# Editing a nanobody against a lipocalin-like protein

The target is a lipocalin-like domain-containing protein from an Alphaproteobacteria bacterium.

Target sequence: MGIKLEELDGRYEIRSETSDGGPYRINGDGVTEVKDGRTYRKDQNGFIWESRFSISGKDKIMLESTLDPSLADEDFFIKDNKNNLTREKVTYKGELIVREERGRLVLRGEIKHGIVTTRITMTRINA

Starting nanobody, numbered sequentially along the chain: QVQLQESGGGLVQPGGSLRLSCAASGTIIVPPEMGWYRQAPGKERELVASIRVGGNTEYAESVEGRFTISRDNVKNTLYLQMNSLKPEDTAMYYCRDIYSNSWGQGTQVTVSS

Structure prediction before any mutation:
């Protein structure tokens, strides 16, 4: 099945786990909206999270996720892709596999954030 | 957001040492300030030591000179080296991400002969 970018739009339940070499730990879950292949969120600490999806294969999509700390408190740092501390925005990349499970679109894969790996499952709850 | 897991507690004789660890692993956001707290039975939870991402530390007067807080910002791991332990140090020790007000489950330290 070849997925088109516009078919990704909708609300998704997100579940994620992260590791930096040890056991995976639940990072949390939440809901986000994908519109025009993009997501945007400003969290309570002022971090701006933006993601862009693109089609990378038949059942594969590329996720580019940008974390911008510039509006967060100056004492917040993030880890870049070389695992250095920075206050500059950083873009992380991951590839997700698209499946239909029980009538729902499910995106599943991993995102690398330097030494941190995030396993992510996104399940569409409406279109 | 940050999940905190303490370890390193146990039973030790007076004058002994323990090293506590707190893993805040699996995050790309480095907490600005983290701390160790303790709570003995029937008492309020109290700050033991705190450390900022830049290295600045604070200690409770009762532990200064005996305890050392440190952190590894790459691994997001917080440590408490506890030397010259006294029975009064017996408590449940908790790791905290101070900005997000997130707490670990605690690790028991018991100082007894």
């Amino acid at each position: 099945m070849g997925i088109k970018l516009e078919e990704l739009d909708g609300r998704y339940e997100i579940r994620s786990e992260t590791s930096d070499g040890g056991p995976y730990r639940i990072n949390g879950d939440g809901v986000t909206e994908v519109k025009d292949g993009r997501t945007y969120r400003k969290d309570q600490n002022g971090f701006i999270w933006e993601s862009r999806f693109s089609i990378s294969g038949k059942d594969k999509i590329m996720l580019e996720s940008t974390l911008d700390p510039s509006l967060a408190d100056e004492d917040f740092f993030i880890k870049d892709n070389k695992n250095n501390l920075t206050r500059e925005k950083v873009t992380y990349k991951g590839e997700l596999i698209v499946r239909e499970e029980r009538g729902r679109l499910v995106l599943r894969g991993e995102i690398k954030h330097g030494i941190v790996t995030t396993r992510i499952t996104m399940t569409r709850i409406n279109a | 957001q940050v999940q905190l897991q303490e370890s390193g507690g146990g039973l030790v004789q007076p004058g002994g040492s323990l090293r506590l660890s707190c893993a805040a692993s699996g995050t790309i956001i480095v907490p600005p300030e983290m701390g160790w707290y303790r709570q003995a039975p029937g008492k309020e939870r109290e700050l033991v030591a705190s450390i900022r991402v830049g290295g600045n530390t604070e200690y409770a007067e009762s532990v200064e000179g005996r305890f050392t807080i440190s952190r590894d910002n790459v691994k997001n791991t917080l440590y408490l080296q506890m030397n010259s332990l006294k029975p009064e140090d017996t408590a449940m020790y908790y790791c905290r991400d101070i900005y997000s007000n997130s707490w670990g489950q605690g690790t028991q330290v018991t100082v007894s002969s």

All structures and binding outcomes here are computational predictions, and none has been measured.

1. The candidate combines I28->T and P32->R in CDR1, V53->I in CDR2 and Y99->S in CDR3. In the starting nanobody, our initial working design, I28 sits against target W49, L67, Y92, H113 and V116. P32 meets target D75 and F76, V53 meets F77, and Y99 meets D73 and F76. Against the target, this form is predicted to perform far worse than the working design. No reliable binding geometry emerges. Polar side chains may suit these largely hydrophobic contacts poorly, but no single edit can be blamed.

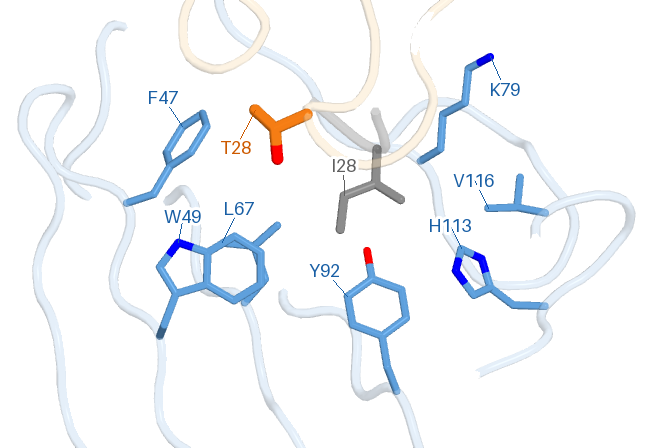
Binder edit I28->T, old side chain in gray and new in orange, with target residues including W49, L67 and Y92 in blue. Here and below, any dashes link polar atoms that lie close in one sampled model; the text goes by what most predictions agree on, which may be fewer bonds.

2. Consider V30->P with P32->L. Binder V30 makes a main-chain hydrogen bond with target F77 and leans on L85, while P32 rests on target D75 and F76. Relative to the working design, predicted affinity is sharply lowered. L32 keeps those partners and adds target D73, but P30 only grazes the surface. Proline has no amide hydrogen to donate, so the lost backbone pairing is a plausible cause.

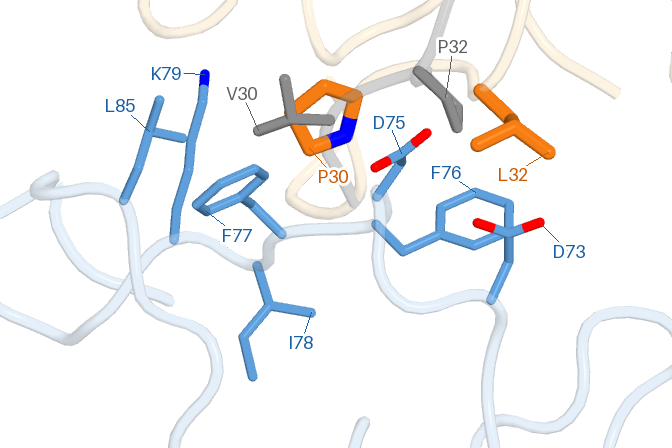
Binder edits V30->P and P32->L beside target D75, F76, F77 and L85.

3. Next come I28->L and I29->M. Binder I28 occupies the hydrophobic patch around target L67 and Y92, and I29 touches target F47, W49 and F76. What this variant does to modelled binding is reduce it greatly from that of the working design. L28 loses target Y92 and V116, and M29 loses F76. Both replacements are hydrophobic, which suggests that shape matters here too.

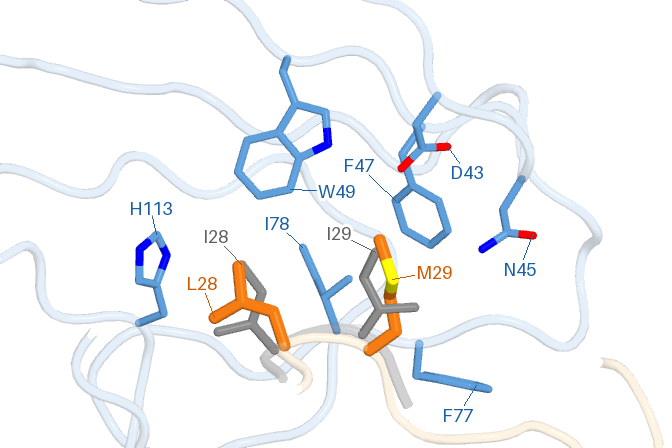
Binder edits I28->L and I29->M with target F47, W49 and H113.

4. This candidate carries T27->M, I29->F, V53->K and Y99->K. The backbone of binder T27 hydrogen-bonds to target K79, and the other three residues lie against target aromatics, including F47, F76 and F77. In the prediction, it performs far worse than the working design. The nanobody cannot be placed with confidence, so crowding at position 29 and poorly accommodated lysine charges are only possibilities.

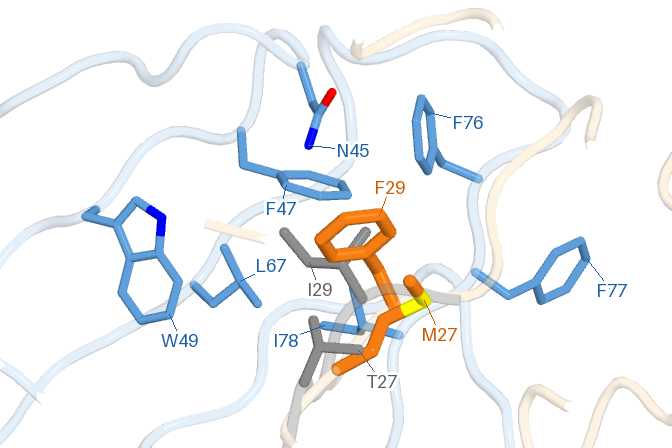
Binder edits I29->F and T27->M with target F47, W49, L67 and F76.

5. Take R52->S in CDR2 with Y99->F. Binder R52 forms a salt bridge with target D75, and Y99 hydrogen-bonds to target D73 while contacting F76. Expected affinity falls far below that of the working design, and no dependable complex is found. Each edit removes a partner for the target's acidic loop, and losing both may be too costly.

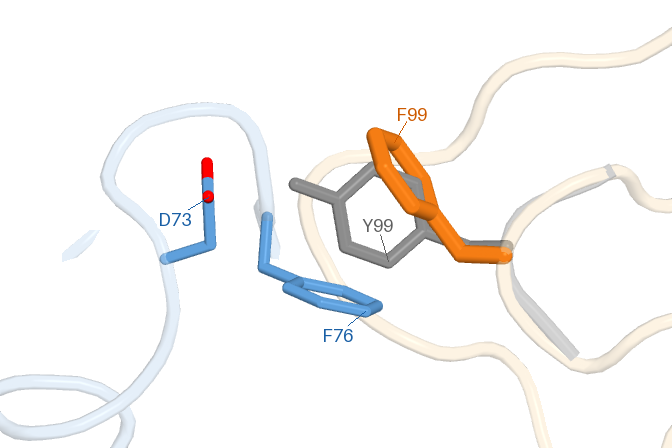
Binder edit Y99->F near target D73 and F76, with the variant laid onto the earlier design's pose.

6. The single edit G26->A adds a methyl group in CDR1, where glycine only brushes target T18, D20 and V116. Its predicted effect is to improve binding, and this becomes the working design. A26 settles against those residues and target S19, and its backbone hydrogen-bonds to T18. Binder K75 also gains a hydrogen bond to the target D20 backbone, and Y99 one to target D75. The methyl probably fills a small gap and may steady the loop.

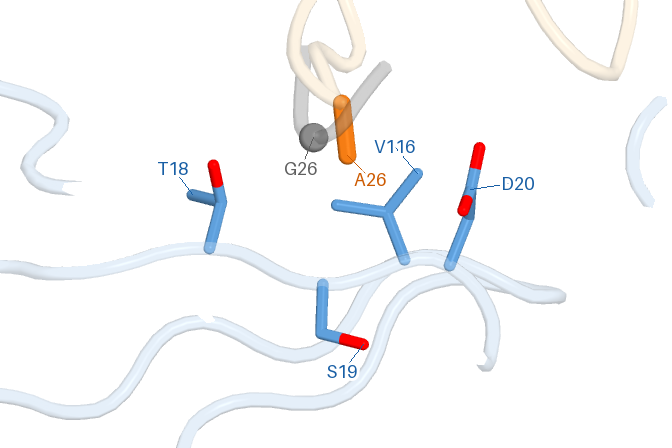
Binder edit G26->A with target T18, S19, D20 and V116.

7. A26->H puts an imidazole where the binder's alanine meets target T18, S19, D20 and V116. Against the target, the histidine form is predicted to perform worse than the working design. H26 gives up those contacts for a glancing touch on target N27, and binder I28 loses target L67. The ring seems too large for the space the methyl uses.

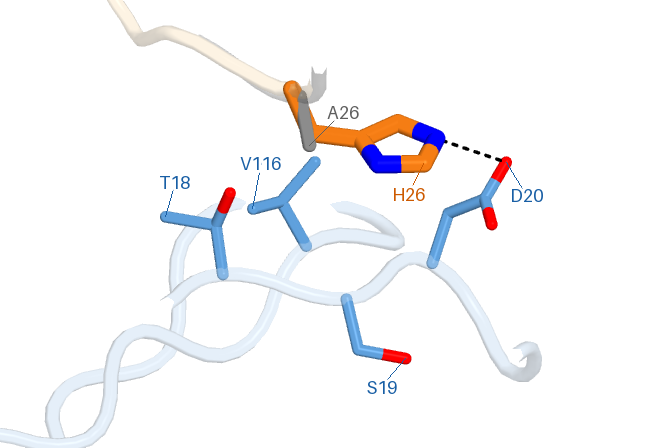
Binder edit A26->H with target T18, S19, D20 and V116.

8. Consider A26->L, T27->F, I28->L and Y99->F. Binder A26 and T27 make backbone hydrogen bonds to target T18 and K79, respectively, I28 fills the hydrophobic patch, and Y99 bonds to target D75. Relative to the working design, computed affinity is lowered. L26 finds no lasting partner, although F27 takes over target T18 and V116. L28 again misses target Y92 and V116, and F99 lacks the hydrogen bond. Any of these losses could contribute.

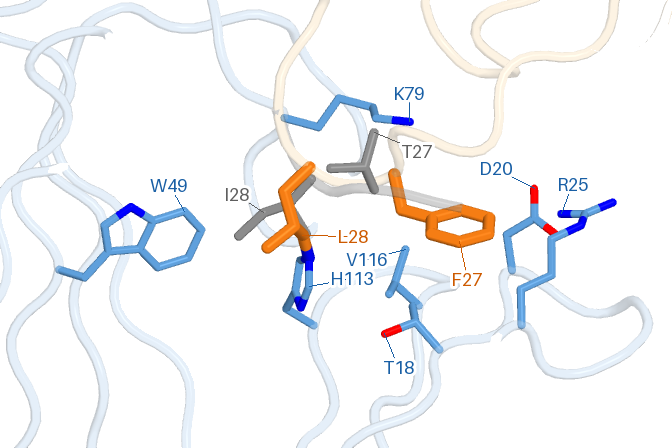
Binder edits I28->L and T27->F with target T18, W49, K79 and V116.

9. Here I28->P is paired with G54->R in CDR2. Binder I28 adds a main-chain hydrogen bond with target K79 to its hydrophobic contacts, whereas G54 has no consistent contact. What the pair does to predicted binding is improve it, and both edits join A26 in the working design. P28 keeps the backbone bond and target L67, Y92 and H113, but loses W49 and V116. R54 forms a salt bridge with target D75 and lies against F77. The gain could come from that charge pair, a stiffer CDR1, or both.

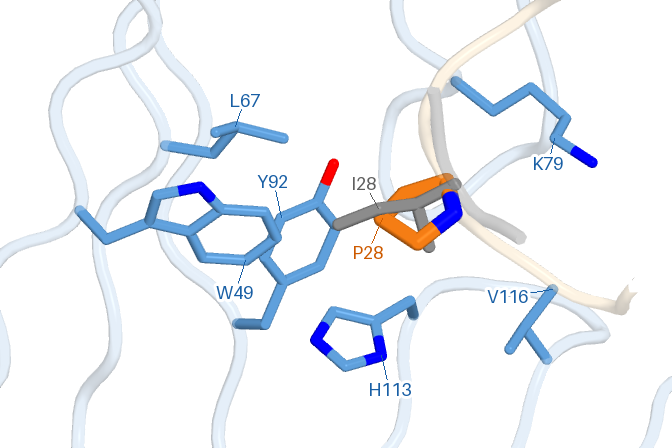
Binder edit I28->P with target W49, L67, K79, Y92 and H113.

10. I29->G removes the binder side chain that rests on target F47 and F76. The glycine form performs worse than the working design in the model. G29 makes only faint contact, and neighboring V30 loses target L85. The likely cost is less buried hydrophobic surface, perhaps with a looser loop.

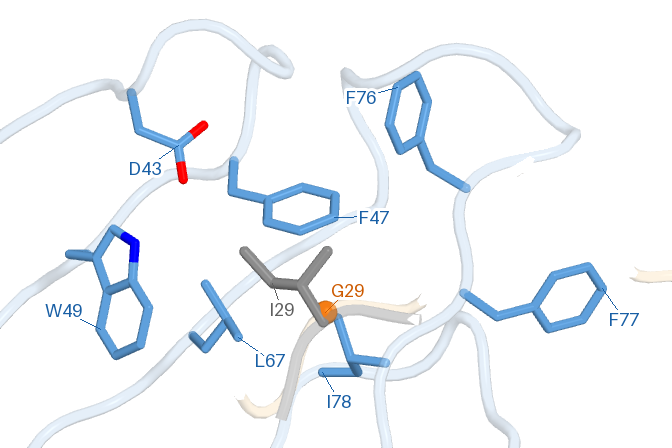
Binder edit I29->G with target F47, W49, F76 and F77.

11. Now take A26->G, which restores the original residue where alanine contacts target T18, S19, D20 and V116. Predicted affinity is lowered relative to the working design. The snug fit and the hydrogen bond to T18 disappear, although binder P28 picks up target W49. This agrees with candidate 6: the methyl appears useful in this loop arrangement.

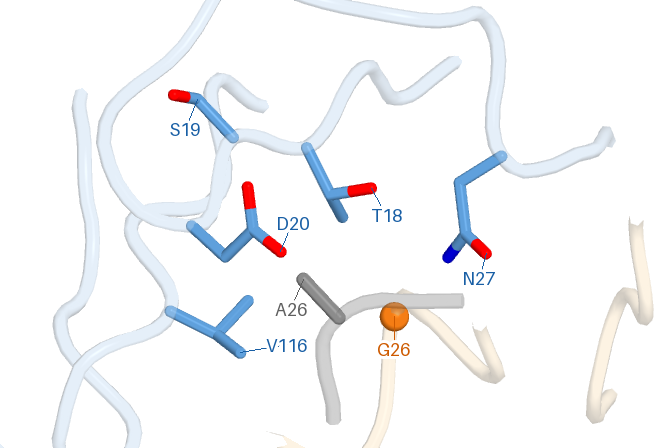
Binder edit A26->G with target T18, D20, N27 and V116.

12. The edits are T27->V, P28->A, I29->L and Y99->D. Binder T27 and P28 hold target K79 through their backbones, I29 touches target F47 and F76, and Y99 touches D73 and F76. Their computed effect is a large drop in binding from the working design. There is no trustworthy complex to inspect. An aspartate beside target D73 could be repelled, and the reshaped CDR1 may fit poorly.

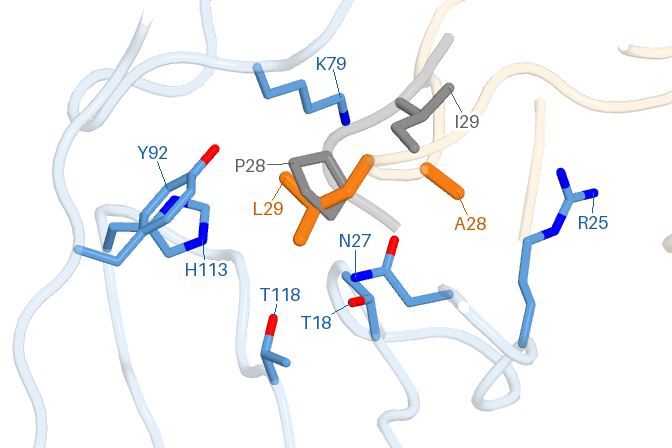
Binder edits I29->L and P28->A with target N27, K79, Y92 and H113.

13. I29->L moves a side-chain branch beside target F47 and F76, and R54->G removes the binder's arginine from target D75 and F77. Against the target, this form is expected to perform far worse than the working design. The model settles on no convincing arrangement. The missing salt bridge and the altered shape at position 29 are both plausible causes, and this candidate cannot separate them.

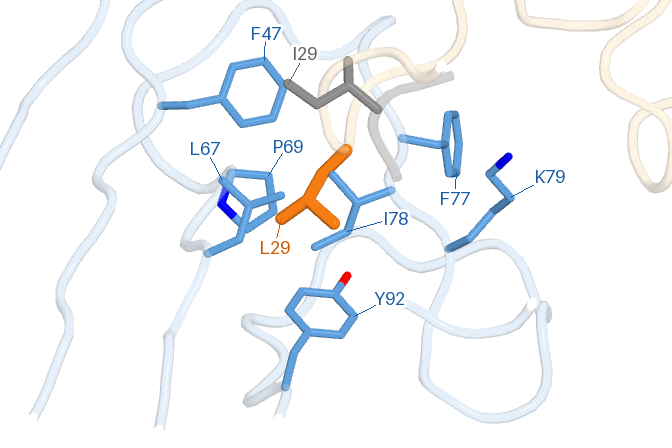
Binder edit I29->L near target F47, L67 and I78, with the variant laid onto the earlier design's pose.

14. Consider T27->E, P28->Y, I29->V and V30->F, spanning the binder segment that pairs with the backbone of target F77 and K79 and covers F47, L67 and Y92. Modelled affinity is greatly lowered relative to the working design. Both main-chain pairings survive, and Y28 adds a hydrogen bond to target T118. However, E27 loses the bond to target K79, and A26 comes away from T18 and S19. The larger rings may displace the start of the loop.

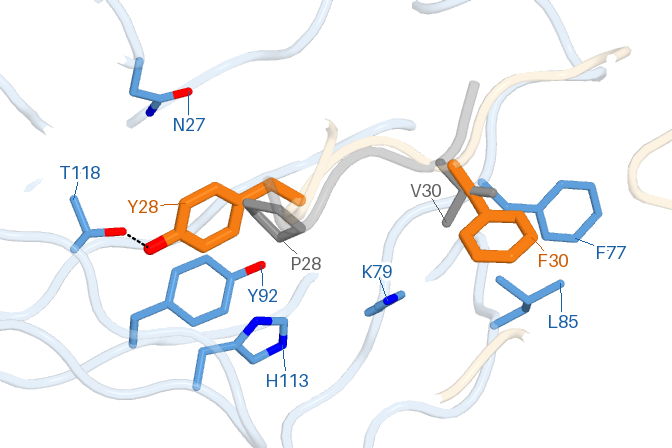
Binder edits P28->Y and V30->F with target F77, K79, L85, Y92 and T118.

15. P32->N alone replaces the binder proline lying against target D75 and F76. What it does to predicted binding, relative to the working design, is reduce it severely. N32 retains both neighbors, so local contacts do not explain the drop. Farther along the loop, A26 loses its hydrogen bond to target T18 and its contact with S19 and D20, suggesting that proline helps shape CDR1 as a whole.

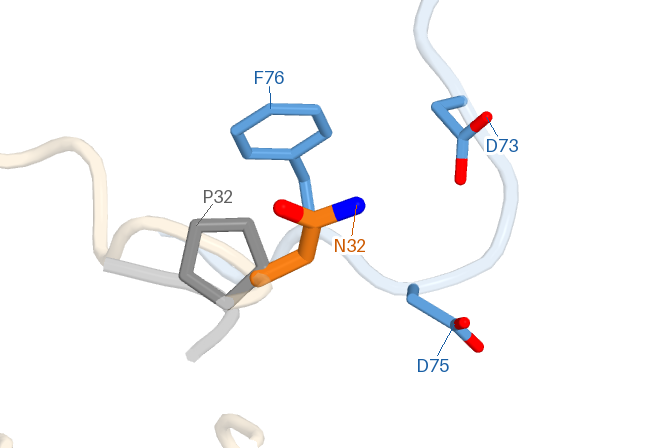
Binder edit P32->N with target D73, D75 and F76.

16. T27->H changes a binder residue that engages target K79 through its backbone. The histidine form is predicted to perform on a par with the working design, which keeps T27. H27 preserves the backbone bond and adds contact with target W49, apparently too little to matter in this setting.

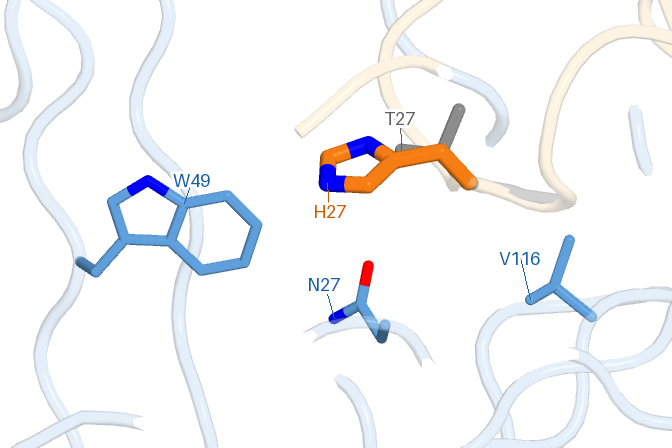
Binder edit T27->H with target N27, W49 and V116.

17. Take A26->G and T27->H together with N56->S in CDR2 and N101->D in CDR3. Binder A26 sits against target T18 through D20, T27 bonds to target K79, and neither asparagine has a persistent contact. Predicted affinity is raised, and all four edits enter the working design. G26 now pairs with the backbone of target N27. H27 contacts target T18, N27 and V116 and hydrogen-bonds to N27 and K79, while binder framework residues A23 and S25 reach target R25 and N27. Separately, A26->G was unfavorable and T27->H neutral, so together they may permit a new backbone arrangement. S56 and D101 still lack stable partners, but could contribute indirectly.

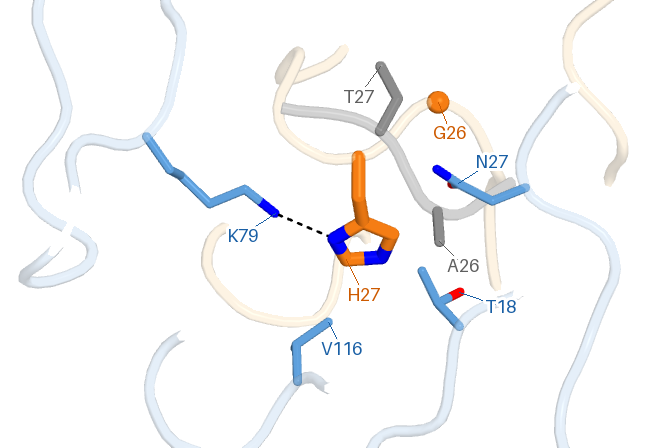
Binder edits A26->G and T27->H near target T18, N27, K79 and V116, with the old binder laid onto the new pose.

18. This candidate combines H27->T, P28->I, E33->Y and R54->G. Binder H27 engages target T18, N27 and K79, P28 lies against W49, L67 and Y92, and R54 pairs with D75. Binder E33, in CDR1, has no regular partner. The effect on computed binding is a large reduction from the working design. I28 still occupies the hydrophobic patch, but T27, Y33 and G54 make no sustained contact, and G26 loses its pairing with target N27. This fits a role for histidine in supporting that pairing, though the lost salt bridge may matter too.

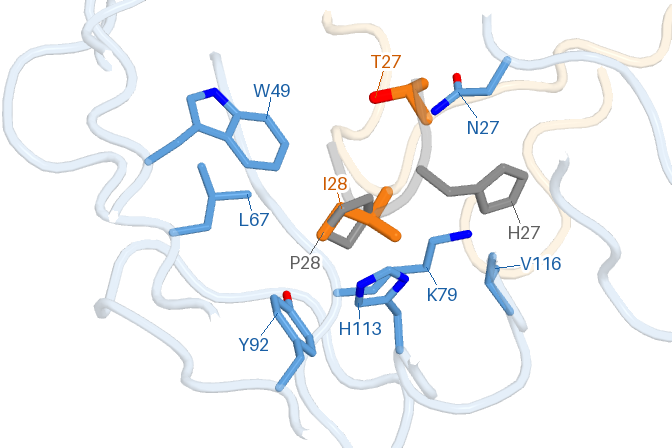
Binder edits P28->I and H27->T with target N27, W49, L67, K79 and Y92.

The best design overall is candidate 17, predicted to bind far better than the starting nanobody, with a confidently modelled interface. It carries T27->H, I28->P, G54->R, N56->S and N101->D, and position 26 is back to glycine.

Final sequence: QVQLQESGGGLVQPGGSLRLSCAASGHPIVPPEMGWYRQAPGKERELVASIRVRGSTEYAESVEGRFTISRDNVKNTLYLQMNSLKPEDTAMYYCRDIYSDSWGQGTQVTVSS

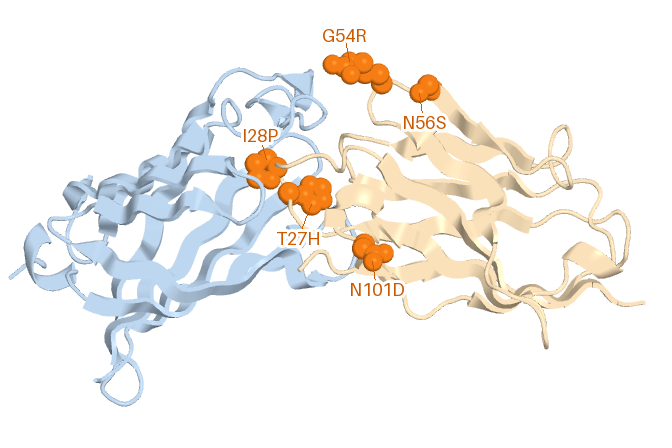
The whole final complex, with the target in pale blue, the binder in pale orange and side chains that differ from the start as orange spheres.

The predictions favor a binder whose CDR1 carries the interface, with positions 26, 28 and 30 pairing with the backbone of target N27, K79 and F77. Compact nonpolar side chains suit the adjoining surface: binder P28 against target W49, L67 and Y92, I29 against F47 and F76, and V30 against F77 and L85. Binder P32 is favored beside target F76, probably for loop shape as well as contact. The preference at position 26 depends on context, with alanine better beside T27 and glycine working in the combination that includes H27.

Around the target's acidic D73 and D75 and aromatic F76 and F77, the favored design offers R54 for a salt bridge, V53 for hydrophobic contact and Y99 for an aromatic surface, although none of these positions is tested alone.

The predictions argue against bulk at binder position 26, proline at 30, replacing P32, and stripping away partners for the acidic loop. Every candidate that replaces I29 also fares worse, though only glycine is tried in isolation. Extra contacts alone are a poor guide, and the models favor side chains that fit while leaving the CDR1 backbone seated on the target.